Student: The site on this flavodoxin domain-containing protein, from a Candidatus Aminicenantes bacterium, mixes oily side chains with charged ones. How can a nanobody cover the former without stranding the latter? Numbering runs sequentially along each chain, not by an antibody scheme.

Target: MRRRDFFKTSLLAGGSLILAEKSYGLKFFPHPSKHKWAVIFGTRYGSNRDAAIWISEGMGAVADVFDARENPDLSSFDYLIIGSGIYYGRIAEPLEALIKRNVSLFSKKVKAVFVVCGAGGTERANQYLDQLAKLCEAEPAAKRSFPGRITKRLLSPEDFKLLEEFYKKRNQPFEDYDNLIRKDCLQFGEEILKKVSG

Starting binder: QVKLEESGGGLVQAGRSLRLSCAASEHTDSFALVGWFRQAPGKERESVAVIFTGLGKTSYADSVKGRFTISRDNAKKTLYLQMNSLKPEDTAVYYCAARNLLGSSSWSWGQGTQVTVSS

In silico complex, binder last:
């Protein structure tokens, strides 16, 4: 019956990220990494989930993305990327607990850390990046903070009250905002591959 | 659960063209990666052409570069593969695929469409 009638060996193709799935019998050309990657995030309201997904997209979708609340088994991954929101100056509780239960694994495998928070993108957020790296007992090759977002209707009653008091005390309006930029997260994903895969 | 359905495969003479289509139950922008894969008898499934939706970039296997073009119509929830200058070695079952990033088993696959290229 007549139907109408079915690897790049030398160069990175046009600056595109390379996607590889070494352990699944699939081949991608170009190949972004020979290593199995995961991004683990801690989030209350989803900003760090979105950032984690976009960071993996910037890595050519090579990294699987896990919520720390799922208590994922990370033993099969080669490299980890860890990210958290900041709540009362602290990283997300489920992520902190996951790291503390598995410090030796995180210490060996963490290659990058990030935070999404109100101070993100400023030098003040560096303390949170340092806190996260210290908790993992790691020296990440890449670190980045991103500006956050607030969606008032999603806040717990406790968090709403505290933020309302914070803005009232500063004589500032308490309003929704979204300063988290997908492109910044994509670029961080590309940076991670450049710094680690070399 | 996204559903993917391929069409457009068949028997074609070497040097001719085919266009494959993949109808998706969701917009292709819902996924980090969408693409075409193929599996020839006795071989592993391999990528042919992929779109990294976040980057807006495409990637092709070296064996098809310059001959095949991946494209999509997001409004119609459809992914395409234009296959020009077909060769007998392009004979395979072609699969439409989409990848989520959440969790370790985030691939969705179509049922496949056979492309057979005769000399």
């Amino acid at each position: 019956m007549r139907r109408r009638d079915f690897f790049k060996t030398s160069l990175l193709a046009g600056g595109s990220l390379i996607l590889a799935e070494k352990s699944y019998g699939l081949k991608f050309f170009p190949h972004p990494s020979k290593h199995k990657w995961a991004v683990i995030f801690g989030t209350r309201y989803g900003s760090n989930r979105d950032a984690a997904i976009w960071i993996s997209e910037g890595m050519g979708a090579v990294a699987d993305v896990f919520d720390a609340r799922e208590n994922p088994d990370l033993s099969s991954f080669d490299y980890l990327i860890i990210g958290s929101g900041i709540y009362y100056g602290r990283i997300a509780e489920p992520l902190e607990a996951l790291i503390k239960r598995n410090v030796s694994l995180f210490s060996k495998k963490v290659k990058a850390v990030f935070v999404v928070c109100g101070a993100g993108g400023t030098e003040r957020a560096n303390q949170y990046l340092d806190q996260l790296a210290k908790l993992c007992e790691a020296e990440p090759a890449a670190k980045r903070s991103f500006p956050g977002r607030i969606t008032k209707r999603l806040l717990s009653p406790e968090d709403f009250k505290l933020l309302e008091e914070f803005y009232k005390k500063r004589n500032q309006p308490f309003e929704d905002y979204d300063n988290l930029i997908r492109k910044d997260c994509l670029q961080f994903g590309e940076e991670i591959l450049k710094k680690v895969s070399g | 659960q996204v559903k993917l359905e391929e069409s457009g495969g068949g028997l074609v003479q070497a040097g001719r063209s085919l266009r494959l289509s993949c109808a998706a139950s969701e917009h292709t922008d819902s996924f980090a990666l969408v693409g075409w894969f193929r599996q020839a008898p006795g071989k592993e499934r391999e990528s042919v052409a992929v779109i990294f939706t976040g980057l807006g970039k495409t990637s092709y296997a070296d064996s098809v570069k310059g001959r095949f073009t991946i494209s999509r119509d997001n409004a119609k929830k459809t992914l395409y593969l234009q296959m020009n200058s077909l060769k007998p070695e392009d004979t395979a079952v072609y699969y439409c695929a989409a990848r989520n990033l959440l969790g370790s088993s985030s691939w969705s696959w179509g049922q496949g469409t056979q492309v057979t290229v005769s000399s």

Tutor: All the structures and binding effects here are computed predictions, not laboratory measurements. Initially, the binder's CDR3 loop pairs backbones with the target's strand at V65 and forms a salt bridge to target D64, while CDR2 touches target G60 and L186. Each variant is compared with the working design, the best so far.

Student: If the binder acquires G54N in CDR2 and L102I in CDR3, which way does binding move?

Tutor: Probably nowhere. N54 adds hydrogen bonds to target E57 and R182, and I102 touches target I53 and V65 just as leucine does. The new bonds bring no evident net gain, and neither substitution stays.

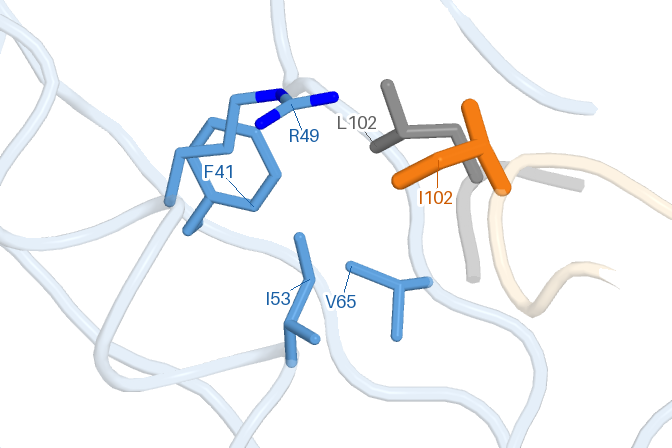
Binder L102I beside target F41, R49, I53 and V65, with the old side chain gray, the new one orange and the target blue. These views use one predicted model apiece and draw its polar contacts as dashes; the text goes by what most predictions agree on, which may be fewer bonds.

Student: What would you expect from L33Y in CDR1?

Tutor: Probably weaker binding. L33 only grazes target F28, and the tyrosine variant has no reliable placement. The larger, rigid ring may not fit, though that faint contact explains little.

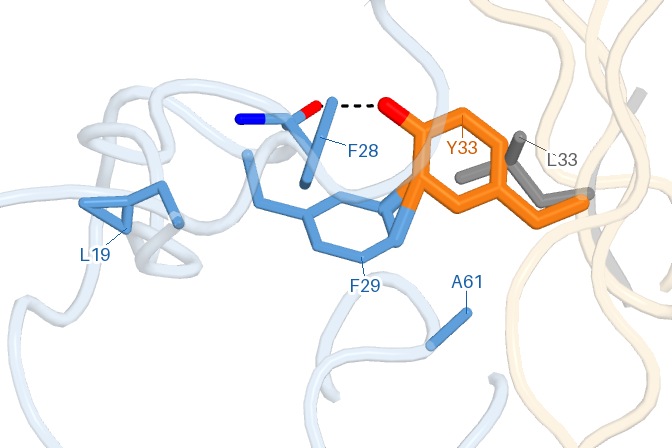
Binder L33Y near target F28, F29 and A61.

Student: Is complex formation favored or disfavored by G103E in CDR3?

Tutor: Disfavored, by prediction. G103 makes a backbone hydrogen bond with target V65, and with glutamate the pose becomes uncertain. Such close pairing may leave little room for a side chain.

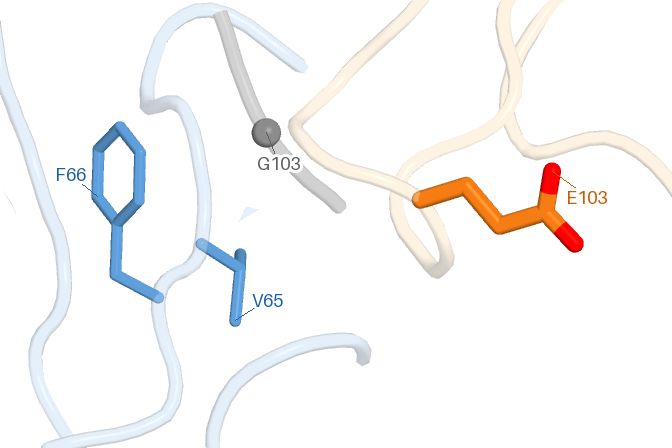
Binder G103E, laid onto the earlier pose, beside target V65 and F66.

Student: Could L101F in CDR3 give a tighter hold?

Tutor: No, a looser one is predicted. L101 nestles among target I53, S56, A61 and V65 and bonds to the V65 backbone. Phenylalanine yields no dependable complex, suggesting that shape matters here as well as oiliness.

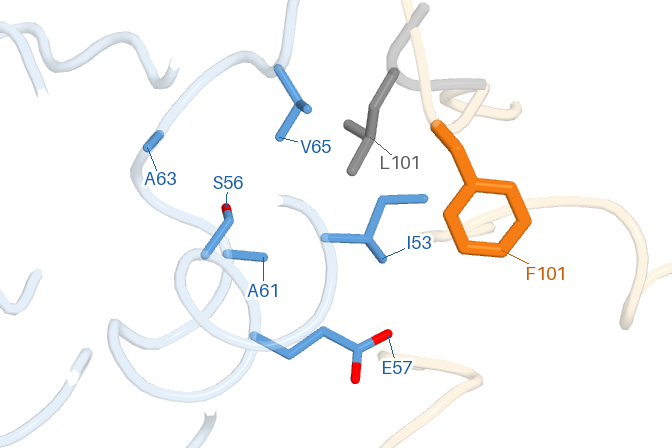
Binder L101F among target I53, S56, A61 and V65.

Student: Which way would L102M move binding?

Tutor: It likely stays flat. Flexible methionine keeps leucine's contacts with target I53 and V65 and also reaches F41, but without clear benefit, so leucine remains.

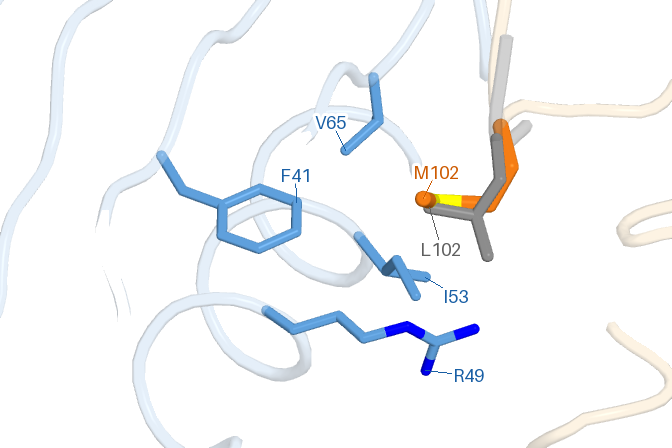
Binder L102M beside target F41, I53 and V65.

Student: What should G54S, L55F and L102G do together?

Tutor: Probably weaken binding, and no trustworthy pose emerges. Glycine removes the side chain covering target I53 and V65, while phenylalanine enlarges the CDR2 residue against target L186. Either could hurt, and serine's part is unknown.

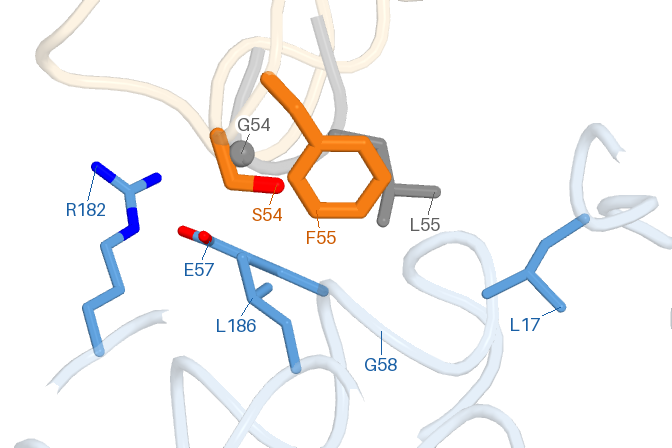
Binder L55F and G54S, laid onto the earlier pose, near target E57, R182 and L186.

Student: Is the complex favored by A32M in CDR1, with R99K and S104R in CDR3?

Tutor: Favored, the predictions say, and this becomes the working design. Where alanine touches only target E57, M32 also covers I53, S56 and A61. K99 preserves the salt bridge to target D64. Serine at 104 hardly reaches the target, whereas R104 lies against its F66 and F77 and hydrogen-bonds to S76 and the D73 backbone.

Longer side chains plausibly fill unused surface, though none earns individual credit. The pose also shifts, costing binder L101 its backbone bond and some packing.

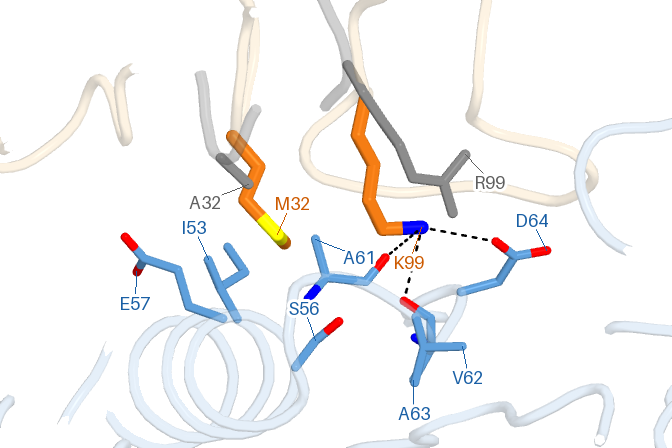
Binder R99K and A32M near target I53, S56, E57, A61 and D64.

Student: Could F52Y and S59I in CDR2, with L102I and S106E in CDR3, tighten the hold?

Tutor: No, the predicted hold is far looser, with no settled pose. Beforehand, F52 brushes target E57, S59 touches target F29, and S106 lies near target D64, which might repel a glutamate. L102I appeared earlier in a neutral pair, making it a less likely culprit.

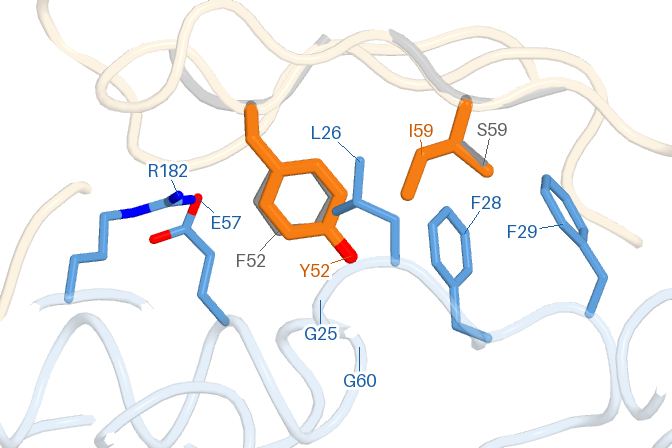
Binder F52Y and S59I, laid onto the earlier pose, near target F28, F29, E57 and G60.

Student: Where would S59N alone take binding?

Tutor: Probably nowhere. Asparagine gives up serine's contact with target F29, which suggests that contact contributes little. The working design is unchanged.

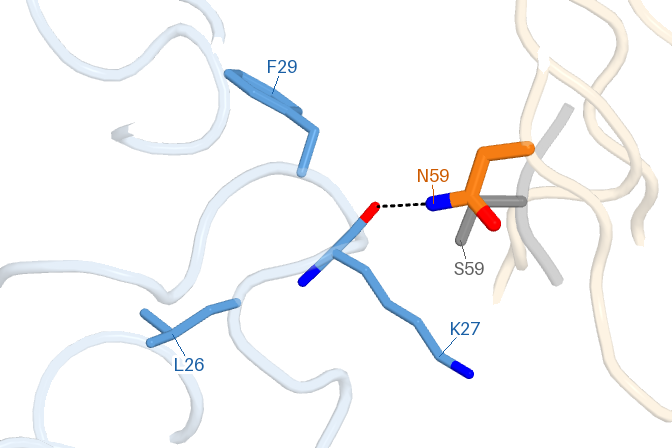
Binder S59N near target L26, K27 and F29.

Student: What do you expect of G54R with S105N in CDR3?

Tutor: Probably stronger binding, and both carry forward. R54 gains a backbone hydrogen bond to target R182 where glycine has no steady contact, and N105 keeps serine's backbone bond to target D64. Binder L55 also meets target E57. A positive charge near that acid may help, but the substitutions aren't separated.

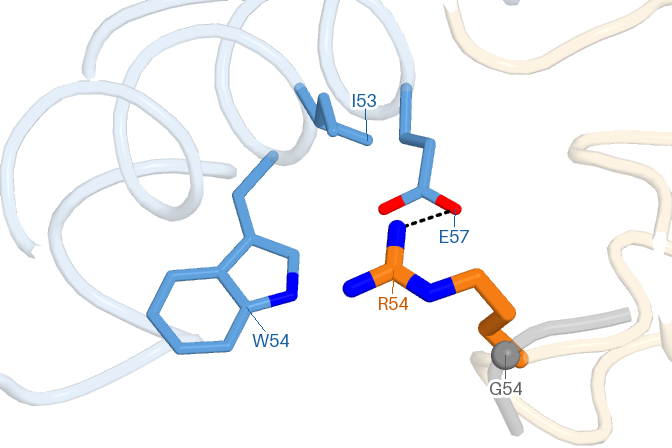
Binder G54R near target I53, W54 and E57.

Student: Do R54E, L55T, S59R and G103L favor the complex?

Tutor: They are predicted to disfavor it strongly, leaving no credible arrangement. E54 puts an acid near target E57, and T55 shrinks the oily surface facing target L186. Position 59 has no steady contact to lose. Replacing G103 again may crowd the pairing with target V65, but the blame can't be divided.

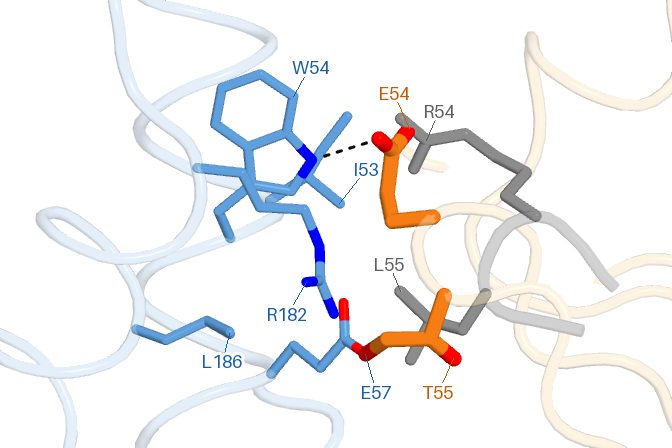
Binder R54E and L55T near target E57, R182 and L186.

Student: Might L33Y with F52L give a tighter hold?

Tutor: No, a much looser one is expected, and the binder's position is unresolved. F52L removes the ring resting on target E57 and G60. But L33Y, beside target A61, already hurt on its own, so this doesn't establish that the ring is essential.

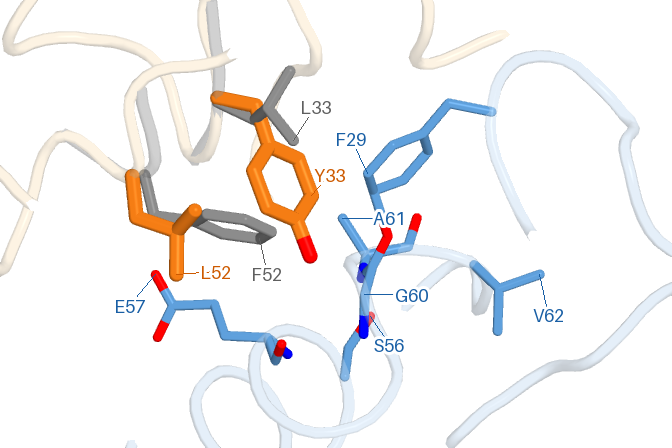
Binder F52L and L33Y, laid onto the earlier pose, near target E57, G60 and A61.

Student: Which way does binding go with F31L in CDR1, L55I, L102M and W107G in CDR3?

Tutor: Upward, most likely, giving a new working design. Leucine at 102 touches target F41, I53 and V65; methionine extends this to R49, F66 and D67. I55 retains target R182 and L186 but leaves E57, which binder R54 now touches. Position 31 has no steady contact either way, and W107 had only a marginal one left, with target A61.

Methionine alone was neutral earlier, so any benefit from it may depend on the other substitutions or the shifted pose.

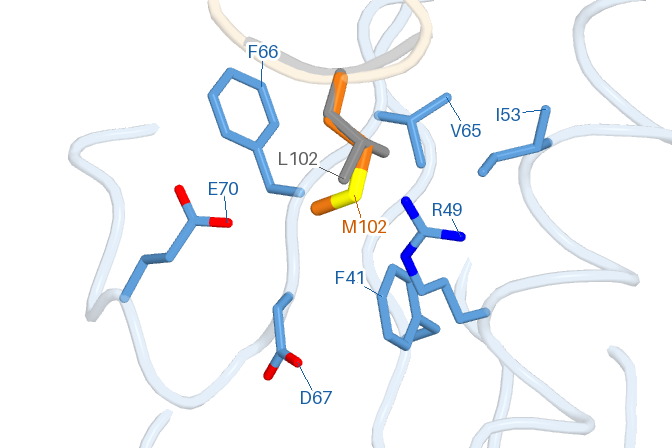
Binder L102M, with the old binder laid onto the new pose, among target F41, R49, I53, V65, F66 and D67.

Student: What would I55M do to binding?

Tutor: Probably weaken it greatly. Methionine still touches target R182 but loses L186 as the pose shifts. Leucine and isoleucine both reach L186, so a compact, branched hydrocarbon seems to suit this helix.

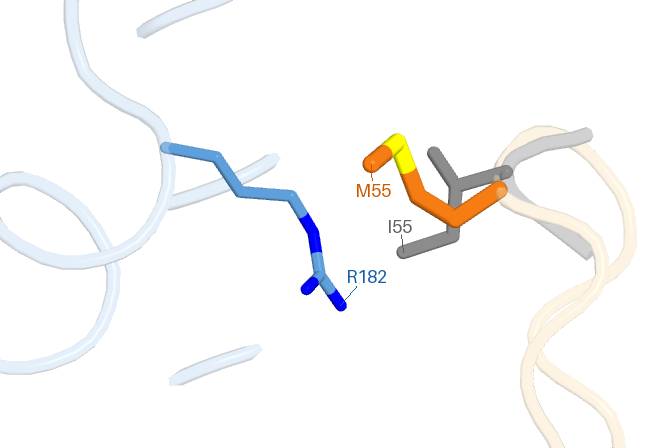
Binder I55M, with the old binder laid onto the new pose, beside target R182.

Student: Is the complex favored by F52R with A97K at the base of CDR3?

Tutor: It is heavily disfavored in the prediction. R52 trades packing on target G60 for a hydrogen bond to the E57 backbone, and K97 reaches target L26 and F28, which alanine doesn't. Binder R104 even gains a salt bridge to target E70. However, binder R54 loses target E57 and R182, and I55 also loses R182, so the new contacts apparently cost CDR2 its seating.

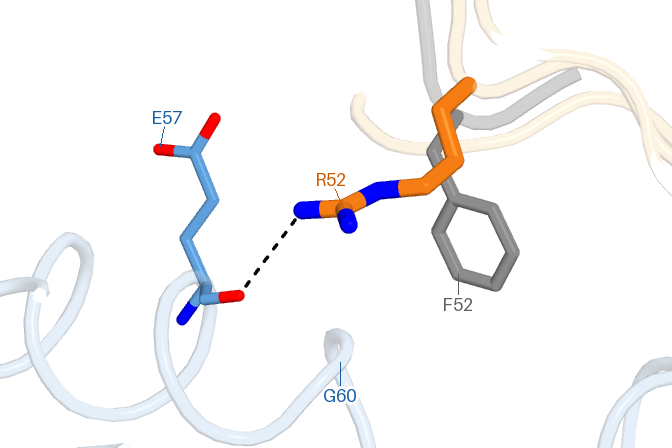
Binder F52R, with the old binder laid onto the new pose, beside target E57 and G60.

Student: Could N105T and G107V tighten the hold?

Tutor: No, the modelled hold is far looser, without a convincing pose. N105 bonds through its backbone to target D64, while G107 has no steady contact. Threonine and valine both branch close to the backbone and might distort CDR3, but the contacts don't settle it.

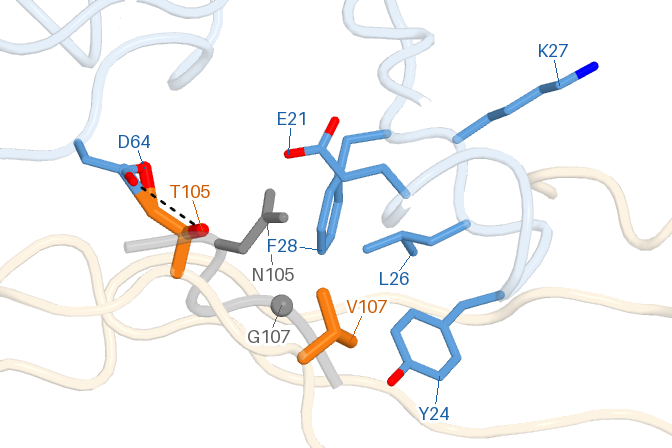
Binder N105T and G107V near target L26, K27, F28 and D64.

Student: Which direction does T53P in CDR2 send binding?

Tutor: Upward, most likely, and it is kept. Neither threonine nor proline steadily touches the target, yet binder M32 gains contact with target S56, L33 with A61, and I55 with E57. Proline restricts the backbone, so it may help by shaping the loop.

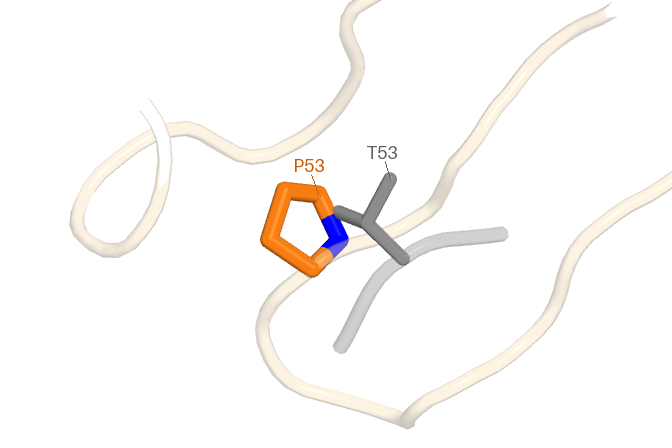
Binder T53P, with no target residue close enough to draw.

Student: Which design comes out best overall?

Tutor: That one, with a confidently modelled interface and far better predicted binding than the start. It carries F31L, A32M, T53P, G54R, L55I, R99K, L102M, S104R, S105N and W107G.

Final binder: QVKLEESGGGLVQAGRSLRLSCAASEHTDSLMLVGWFRQAPGKERESVAVIFPRIGKTSYADSVKGRFTISRDNAKKTLYLQMNSLKPEDTAVYYCAAKNLMGRNSGSWGQGTQVTVSS

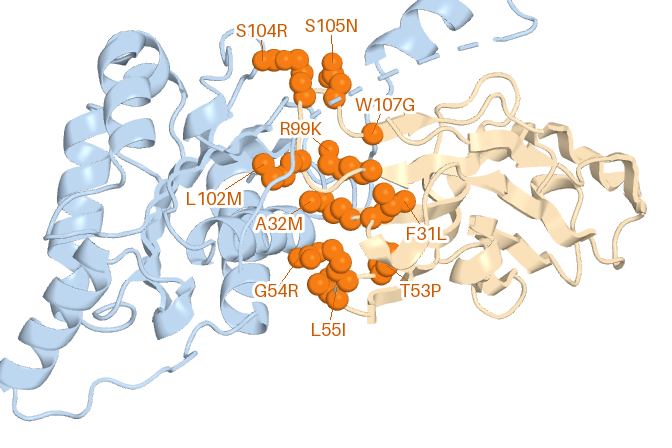
The final complex, with the target pale blue, the binder pale orange and side chains that differ from the start as orange spheres.

Student: So what does this target want from a binder?

Tutor: The predictions favor a CDR3 fitted closely along the target's strand: glycine at 103 pairing with V65, leucine at 101 against I53, and methionine at 102 over F41, I53 and V65. Polar groups surround this core, with binder K99, N105 and S106 engaging target D64, and R104 reaching target D73 and S76.

Along the target's helices, they favor binder M32 and F52 against E57, R54 forming a salt bridge to it, and a branched, oily residue at 55 against L186, with proline at 53 perhaps steadying the loop.

They disfavor tyrosine at binder position 33, phenylalanine at 101, methionine at 55 and glutamate at 103. Added contacts alone don't ensure better predicted binding, especially when existing ones are displaced.